Redesigning a nanobody against a VOC family protein: worked questions

The target is a VOC family protein from Actinomycetota, and the sequence shown may be one domain of it. VOC proteins share a common fold, and many of them are metal-dependent enzymes.

Target sequence: MVSFIKSVTFDCREPLRVAAFWAEALGSNVDEDSTPNRAWVEAAGWGGPSLWFIRVPEGKVAKNRQHFDLRPTSNAAEEVRRLVALGARVIQEGGGLVVMADPEGNEFCVE

The binder is a nanobody, a single antibody domain that meets its target mainly through three loops, CDR1, CDR2 and CDR3. Residues in both chains are numbered sequentially along the sequences shown.

Starting nanobody: QVQLVESGGGLVQPGRSLRLSCAASGYISSAFGRAWYRQAPGKQRELVASIYSRGRTKYADSVKGRFTISRDNGKNTVYLQMNSLKPEDTAVYYCNVRATDYWGQGTQVTVSS

Modelled complex:
């Protein structure tokens, strides 16, 4: 019997802000029992781990050594614009993917 | 900074209806649920109803079948339709953005003969 990835946890300065971004990005909600110090986003639909967001006092100081790859369900350029409107920013484009950052600078790719 | 403003409270006779509104000034992500709480004199504040995007709702047992929560994301507004009001429903009603400290100032509902 093996393990499965139950959740992915983000250390955050502002858990509710980061949780709201990822909830909207993935078509889910910030769980009703979340607080300003600890928030989570339930897995959307049938798949994926839940996301947890825990307040910490320190900010991000270096590039993350892990990131999500998001697959848009339709037009990638439209998805990038949607994510920017939600609070992400584009870091780099090229090679068939877009590198983005969430509201606290956590990198992820759209491909 | 977000401000929540409740309206629609008042004095009504038992059996009548009221519709409460909670308008928000400023941005609130649709990922947060919205809720109505109430507090009667000398009692603890209690959850009355909550609603999330995509329409998921919860109700206190004491109001099920009589109260209906709804939201209009285009107007950034949440409603509580209160039917078949009883004297026990007398309270100050507050709206809240779930998971946050954003609360309205409250609106008084008094159900009395």
């Amino acid at each position: 019997m093996v393990s499965f990835i139950k959740s992915v946890t983000f250390d955050c300065r502002e858990p509710l802000r980061v949780a709201a971004f990822w909830a909207e990005a993935l078509g889910s909600n910030v769980d009703e029992d979340s607080t300003p110090n600890r928030a989570w986003v339930e897995a959307a639909g049938w798949g994926g781990p839940s996301l947890w967001f825990i307040r910490v006092p320190e900010g991000k100081v270096a590039k993350n050594r892990q990131h999500f790859d998001l697959r848009p369900t339709s037009n990638a350029a439209e998805e990038v614009r949607r994510l920017v409107a939600l609070g992400a920013r584009v870091i780099q484009e090229g090679g068939g993917l877009v590198v983005m950052a969430d509201p606290e600078g956590n990198e992820f790719c759209v491909e | 900074q977000v401000q929540l403003v409740e309206s629609g409270g008042g004095l009504v006779q038992p059996g009548r209806s009221l519709r409460l509104s909670c308008a928000a000034s400023g941005y609130i992500s649709s990922a947060f649920g919205r809720a109505w709480y109430r507090q009667a004199p000398g009692k603890q504040r209690e959850l009355v109803a909550s609603i999330y995007s995509r329409g998921r709702t919860k109700y206190a047992d004491s109001v099920k079948g009589r109260f209906t929560i709804s939201r209009d994301n285009g107007k950034n507004t949440v409603y509580l339709q209160m039917n078949s009001l009883k004297p026990e429903d007398t309270a100050v009603y507050y709206c809240n953005v779930r998971a946050t400290d954003y609360w309205g100032q409250g609106t008084q509902v008094t159900v009395s003969s």

The site on the target combines a helix, which offers Leu16, Ala20, Ala23 and Glu24, with loops that run from Gly27 to Pro36 and include Glu42. It has a small greasy patch on the helix, a polar stretch around Asn29, and several acids, notably Glu24, Glu32 and Glu42.

In the starting model, CDR1 covers the helix side. Binder Tyr27, Ser29 and Ser30 hydrogen-bond to target Glu24, Phe32 sits against Leu16, Ala20 and Val30, and the backbone of Ala31 pairs with that of Val30. CDR2 and CDR3 cover the loop, where binder Lys58 forms a salt bridge with Glu32.

Each effect below is read from a structure prediction model's score for the interface, and no experiment has confirmed any of them. The template is the best design so far, and every mutant is compared with it.

1. Q: Binder Ser53 in CDR2 hydrogen-bonds to target Asn29, and Ala99 in CDR3 rests against target Ser34. What does S53Y + A99Y do?
A: The mutant is predicted to be strongly deleterious, so the template is unchanged. The model no longer places either tyrosine reliably, so no new contacts can be read. Two bulky rings replacing two small side chains may be too much for this surface, but the pair cannot show which substitution matters more.

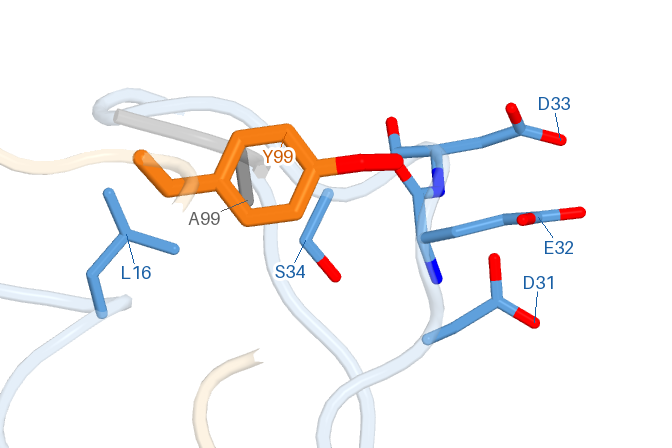
A99Y in close-up, with the old side chain gray, the new one orange and target residues, including Glu32 and Ser34, blue. Each close-up shows one of several predicted models, with close polar atoms joined by dashes; the text goes by what most predictions agree on, which may be fewer bonds.

2. Q: Binder Ser29 in CDR1 hydrogen-bonds to target Glu24, while Arg98 in CDR3 hydrogen-bonds to the backbone of target Glu32. What follows from S29Y + R98Y?
A: Predicted affinity falls sharply, and the template stays as it is. The mutant has no dependable modelled pose. One likely cost is the loss of arginine's positive charge beside an acidic loop, though the larger residue at 29 could be equally to blame.

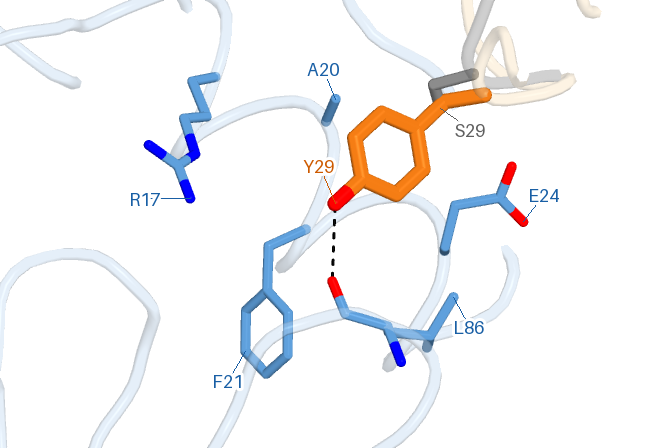
S29Y in close-up, drawn with target residues that include Ala20, Glu24 and Leu86.

3. Q: Binder Tyr52 in CDR2 lies against target Asn29 and Glu32 and hydrogen-bonds to the backbone of Glu32. How does Y52L + A99H fare?
A: This mutant is predicted to be deleterious, and neither substitution is kept. Leucine cannot form the hydrogen bond that Tyr52 makes, which may explain part of the drop. Ala99, beside target Ser34, changes at the same time, and the interface is not modelled with enough confidence to divide the blame.

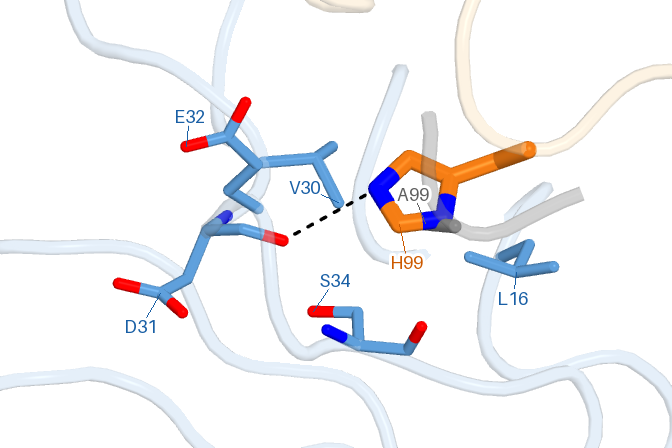
A99H in close-up, drawn with target residues that include Glu32 and Ser34.

4. Q: The backbone of binder Ala31 in CDR1 pairs with the backbone of target Val30. What happens with A31I + A99G?
A: A large fall in predicted affinity results, and the template stands. Isoleucine keeps a backbone able to hydrogen-bond, so any harm from it more likely comes from its added bulk. Since A99G also strips the side chain that meets target Ser34, the two effects remain tangled, and the model offers no trustworthy pose to help.

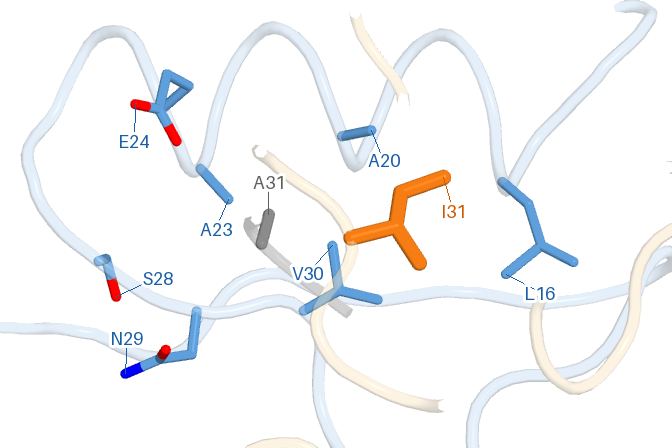
A31I in close-up, drawn with target residues that include Glu24, Asn29 and Val30.

5. Q: Binder Thr100 in CDR3 has only a marginal contact with target Leu16. What is the effect of T100G alone?
A: T100G is predicted to be deleterious and is not carried forward. So slight a contact does not account for the loss. Glycine makes a chain more flexible, so a less settled CDR3 is one possible reason, but the mutant's uncertain pose leaves this open.

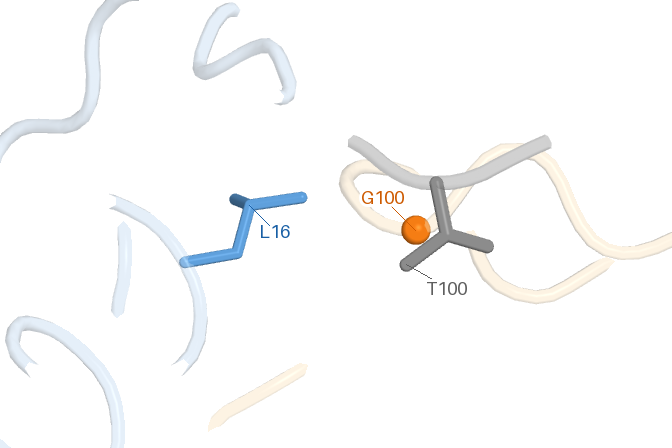
T100G in close-up, drawn with target Leu16.

6. Q: Position 31 can also take a smaller, more polar residue than isoleucine. What does A31T + A99G do?
A: Predicted affinity again drops by a wide margin, and the template keeps both alanines. Threonine, like isoleucine, is larger than alanine, so crowding near target Val30 is a possible cause. However, A99G is present in both mutants, so neither one isolates position 31. Here too the pose is unreliable.

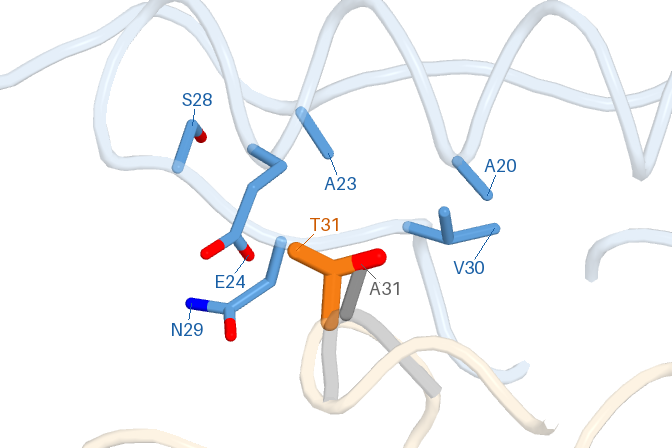
A31T in close-up, drawn with target residues that include Glu24, Asn29 and Val30.

7. Q: Binder Ser29 hydrogen-bonds to target Glu24. What does S29G do when tested by itself?
A: It is predicted to be severely deleterious, and Ser29 remains. Glycine has no side chain with which to hydrogen-bond to Glu24, which probably contributes to the loss. The size of the drop is striking for such a small change, and without a confident pose the contacts cannot fully explain it.

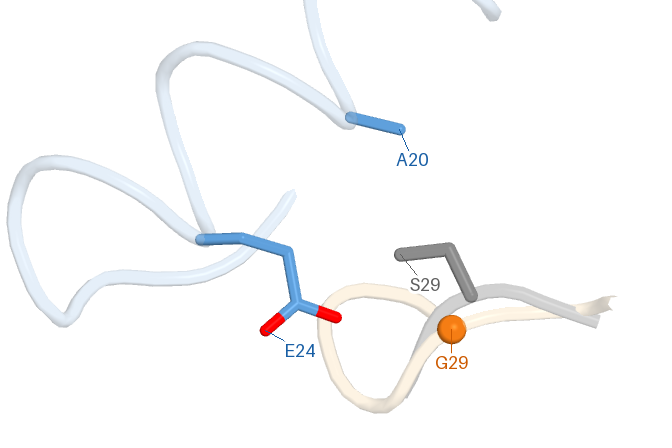
S29G in close-up, drawn with target Ala20 and Glu24.

8. Q: At the tip of CDR2, binder Tyr52 touches target Asn29 and Glu32, and Ser53 hydrogen-bonds to Asn29. What does Y52Q + S53G change?
A: Predicted affinity rises, and this mutant becomes the new template. Gln52 now hydrogen-bonds to target Asn29 and Glu42 and still lies against Asn29, while Gly53 reaches Asn29 through its backbone. Nearby, binder Arg54 gains contacts with target Gly27 and Asn29. Polar groups facing a polar loop may account for the gain, but the two substitutions arrive together and share the credit.

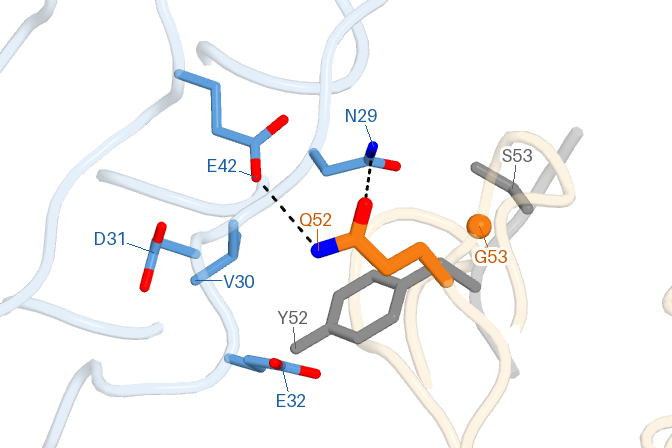
Y52Q and S53G in close-up, drawn with target residues that include Asn29, Glu32 and Glu42.

9. Q: Gln52 now sits near target Glu42, an acid. What does the positively charged Q52R do?
A: It is predicted to be neutral, so the template keeps Gln52. Arg52 forms a salt bridge with Glu42, but the glutamine's contacts with target Asn29 go, as does the packing of binder Arg54 on Asn29. The new charge pair may simply offset those losses.

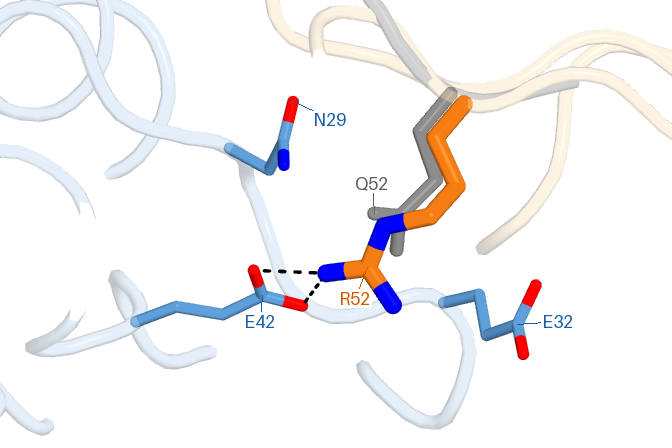
Q52R in close-up, drawn with target Asn29, Glu32 and Glu42.

10. Q: Position 29 also faces an acid, target Glu24. Does S29R make use of it?
A: The mutant is predicted to be deleterious, and Ser29 stays. Arg29 does form a salt bridge with Glu24, and it hydrogen-bonds to the backbone of target Leu86. Binder Ser30 and Ala31 also gain contacts with Glu24, while Tyr27 loses its hydrogen bond there. That single loss is hardly enough to explain the result, so the contacts leave it largely unexplained.

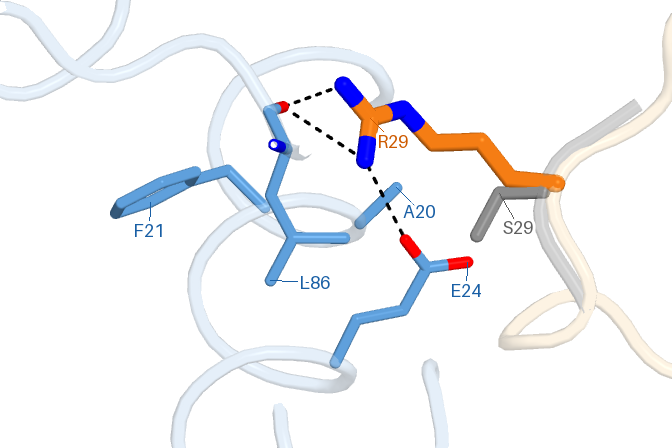
S29R in close-up, drawn with target residues that include Ala20, Glu24 and Leu86.

11. Q: In the current template, binder Arg98 packs on target Glu32 and forms a salt bridge with it. What if R98K keeps the charge but changes the side chain?
A: Predicted affinity is essentially unchanged, and Arg98 is retained. Lys98 still packs on Glu32, although the modelled salt bridge is gone. A positive charge close to the acid may be enough to hold the level.

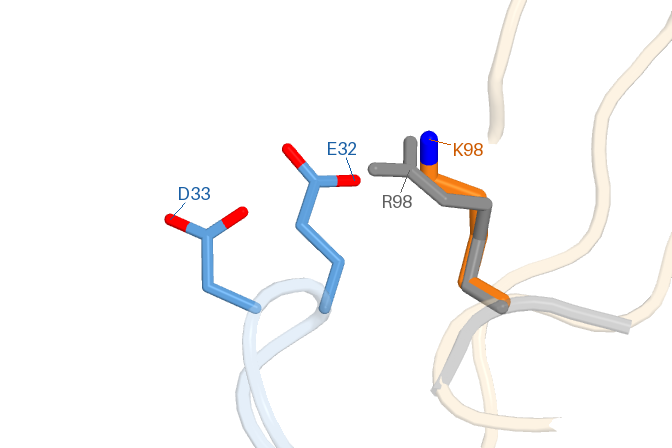
R98K in close-up, drawn with target Glu32 and Asp33.

12. Q: Histidine is usually uncharged at neutral pH. What does R98H do at the same position?
A: Here predicted affinity falls, and the template does not change. His98 packs on target Glu32 without a salt bridge, just as lysine does, so the listed contacts alone do not separate the two. The weaker positive character of histidine is a plausible reason for the difference.

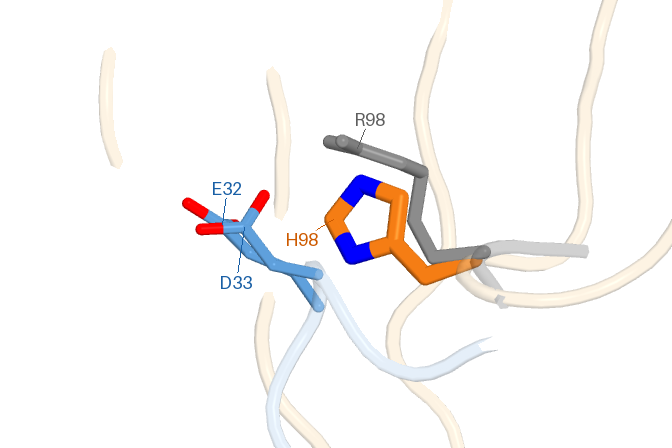
R98H in close-up, drawn with target Glu32 and Asp33.

13. Q: Binder Gly33, at the end of CDR1, has no steady contact with the target. What does G33A add?
A: It is predicted to be beneficial, and Ala33 joins the template alongside Gln52 and Gly53. The new methyl group packs on target Glu32. Binder Lys58 also packs there, and Arg98 gains a hydrogen bond to the backbone of Glu32, while Gln52 gives up its hydrogen bond to Asn29. A small side chain filling space beside Glu32 probably helps.

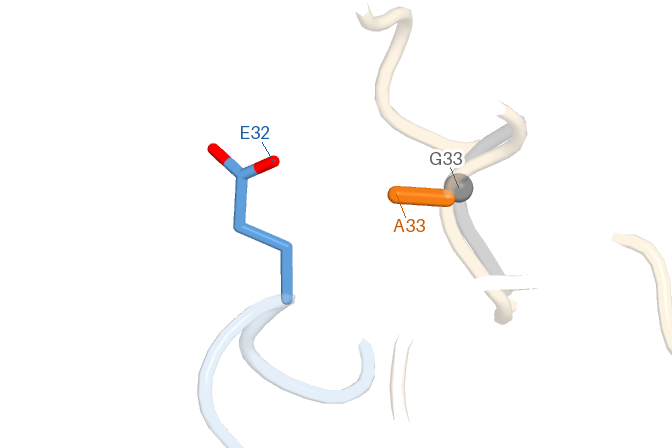
G33A in close-up, drawn with target Glu32.

14. Q: Binder Tyr27 hydrogen-bonds to target Glu24, and Ser50 in CDR2 hydrogen-bonds to target Glu32. What does Y27H + S50K do?
A: Predicted affinity falls, and both substitutions are dropped. Lys50 gains a salt bridge with Glu32, but binder Lys58 loses its own, and His27 no longer holds a steady contact. The new lysine may merely compete for an acid already engaged, though the change at 27 could also contribute.

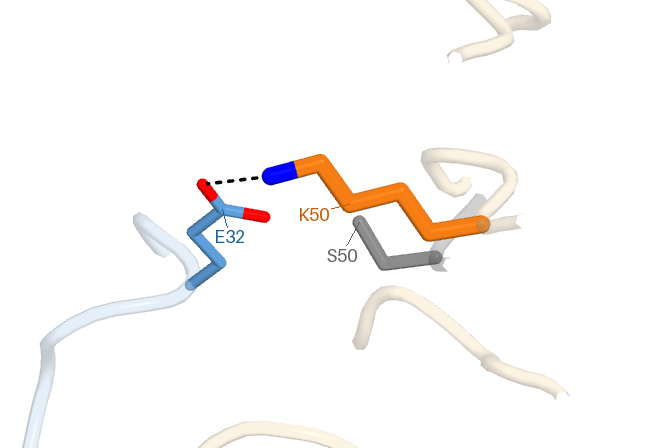
S50K in close-up, drawn with target Glu32.

15. Q: What if position 50 becomes aromatic and position 53 regains a side chain, as in S50F + G53N?
A: The pair is predicted to be deleterious, and the template is kept. Phe50 packs on target Glu32, but binder Lys58 and Arg98 both lose their salt bridges with that acid. Arg56 picks one up, and Gln52 gains a hydrogen bond there. Asn53 has little more than a glancing contact with target Asn29. A greasy ring beside an acid is a poor chemical match, which may matter here, but the two changes are not separated.

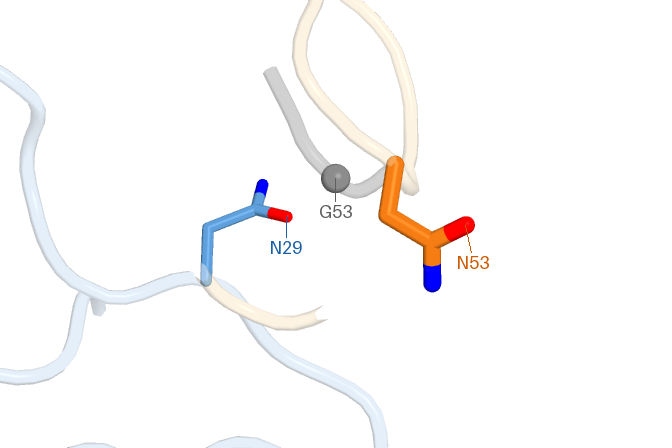
G53N in close-up, drawn with target Asn29.

16. Q: With Gly53 and Ala33 in place, what does restoring the original aromatic residue through Q52Y do?
A: Predicted affinity falls, and Gln52 stays. Tyr52 packs on target Asn29 and also on Glu32, but binder Lys58 no longer packs on Glu32. The bulkier ring may displace the lysine. In this setting, at least, glutamine is favored over tyrosine in its own right.

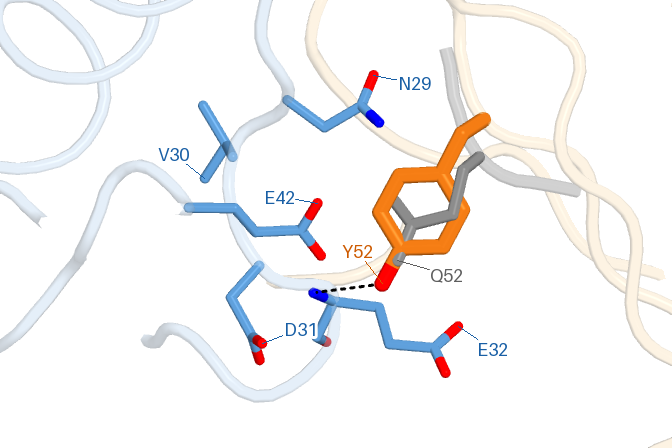
Q52Y in close-up, drawn with target residues that include Asn29, Glu32 and Glu42.

17. Q: Binder Ser30 hydrogen-bonds to target Glu24. What happens when S30D places an acid there?
A: The substitution is predicted to be neutral, so Ser30 is retained. Asp30 brings a like charge close to Glu24, yet its backbone hydrogen-bonds to that residue, and binder Gln52 gains a hydrogen bond to target Glu42. These gains may balance the repulsion.

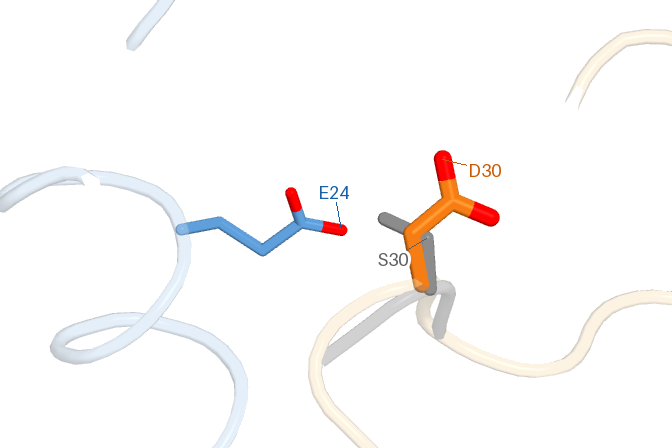
S30D in close-up, drawn with target Glu24.

18. Q: Binder Ala33 packs on target Glu32, and Gln52 packs on target Asn29. What does A33Q + Q52E do?
A: It is predicted to be heavily deleterious, and the template is unchanged. Gln33 hydrogen-bonds to Glu32 and Glu52 to Asn29, but Ser50 loses its hydrogen bond to Glu32, Gly53 its backbone bond to Asn29, and Arg54 its packing on Gly27. A negative charge added near an acidic surface is one likely cause, though the larger residue at 33 may share it.

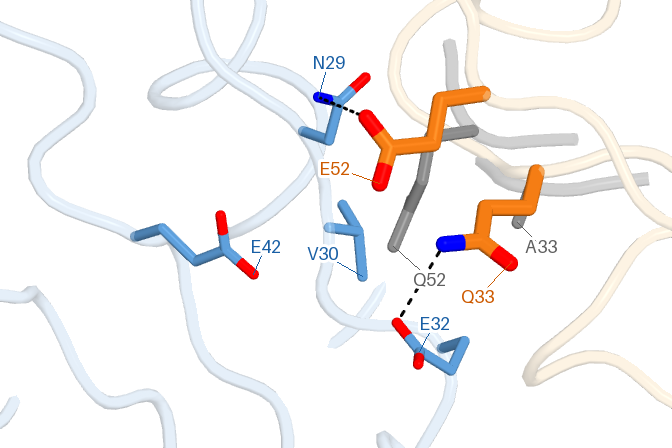
Q52E and A33Q in close-up, drawn with target Asn29, Val30, Glu32 and Glu42.

The best design is therefore the starting nanobody with G33A, Y52Q and S53G. Its predicted affinity is far above that of the start, and its modelled interface carries moderate confidence.

Final nanobody: QVQLVESGGGLVQPGRSLRLSCAASGYISSAFARAWYRQAPGKQRELVASIQGRGRTKYADSVKGRFTISRDNGKNTVYLQMNSLKPEDTAVYYCNVRATDYWGQGTQVTVSS

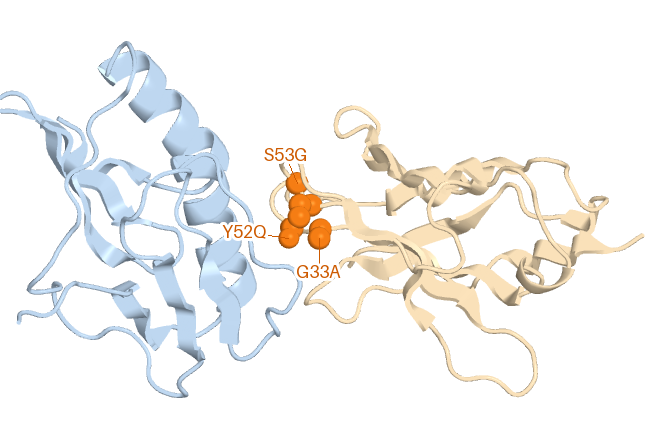
The whole final complex, with the target pale blue, the binder pale orange and the side chains that differ from the start shown as orange spheres.

What does this target want from a binder? The predictions favor a polar, positively charged surface around its acids, with small residues where the chains come close.

On the helix side, Tyr27, Ser29 and Ser30 of the binder all hydrogen-bond to target Glu24, and Phe32 covers the greasy patch of Leu16, Ala20 and Val30. Serine is the best residue seen at 29: glycine and arginine each lower predicted affinity alone, and tyrosine does so as part of a pair. Position 30 tolerates aspartate. Ala31 is best left alone, although its larger replacements were only modelled together with A99G.

Around target Glu32, the predictions favor alanine at 33, serine at 50, and positive charge at 58 and 98. At 98, lysine matches arginine while histidine falls short. Extra charge is not automatically useful, since arginine at 29 makes a salt bridge and still loses ground, and the pair containing lysine at 50 does too.

Near target Asn29 and Glu42, glutamine suits position 52. Arginine equals it, tyrosine is worse, and glutamate appears only in a poor pair. Glycine at 53 belongs to the favored combination, and its backbone meets Asn29, while Arg54 and Arg56 add contacts with the loop and with Glu42.

In CDR3, keeping Ala99 and Thr100 is the safer choice. Every change at 99 came with a second substitution, so its own effect is uncertain, and the reason for Thr100's importance is unclear. The main things to avoid are bulky residues in tight places, new negative charge near 52, and the loss of positive charge beside Glu32.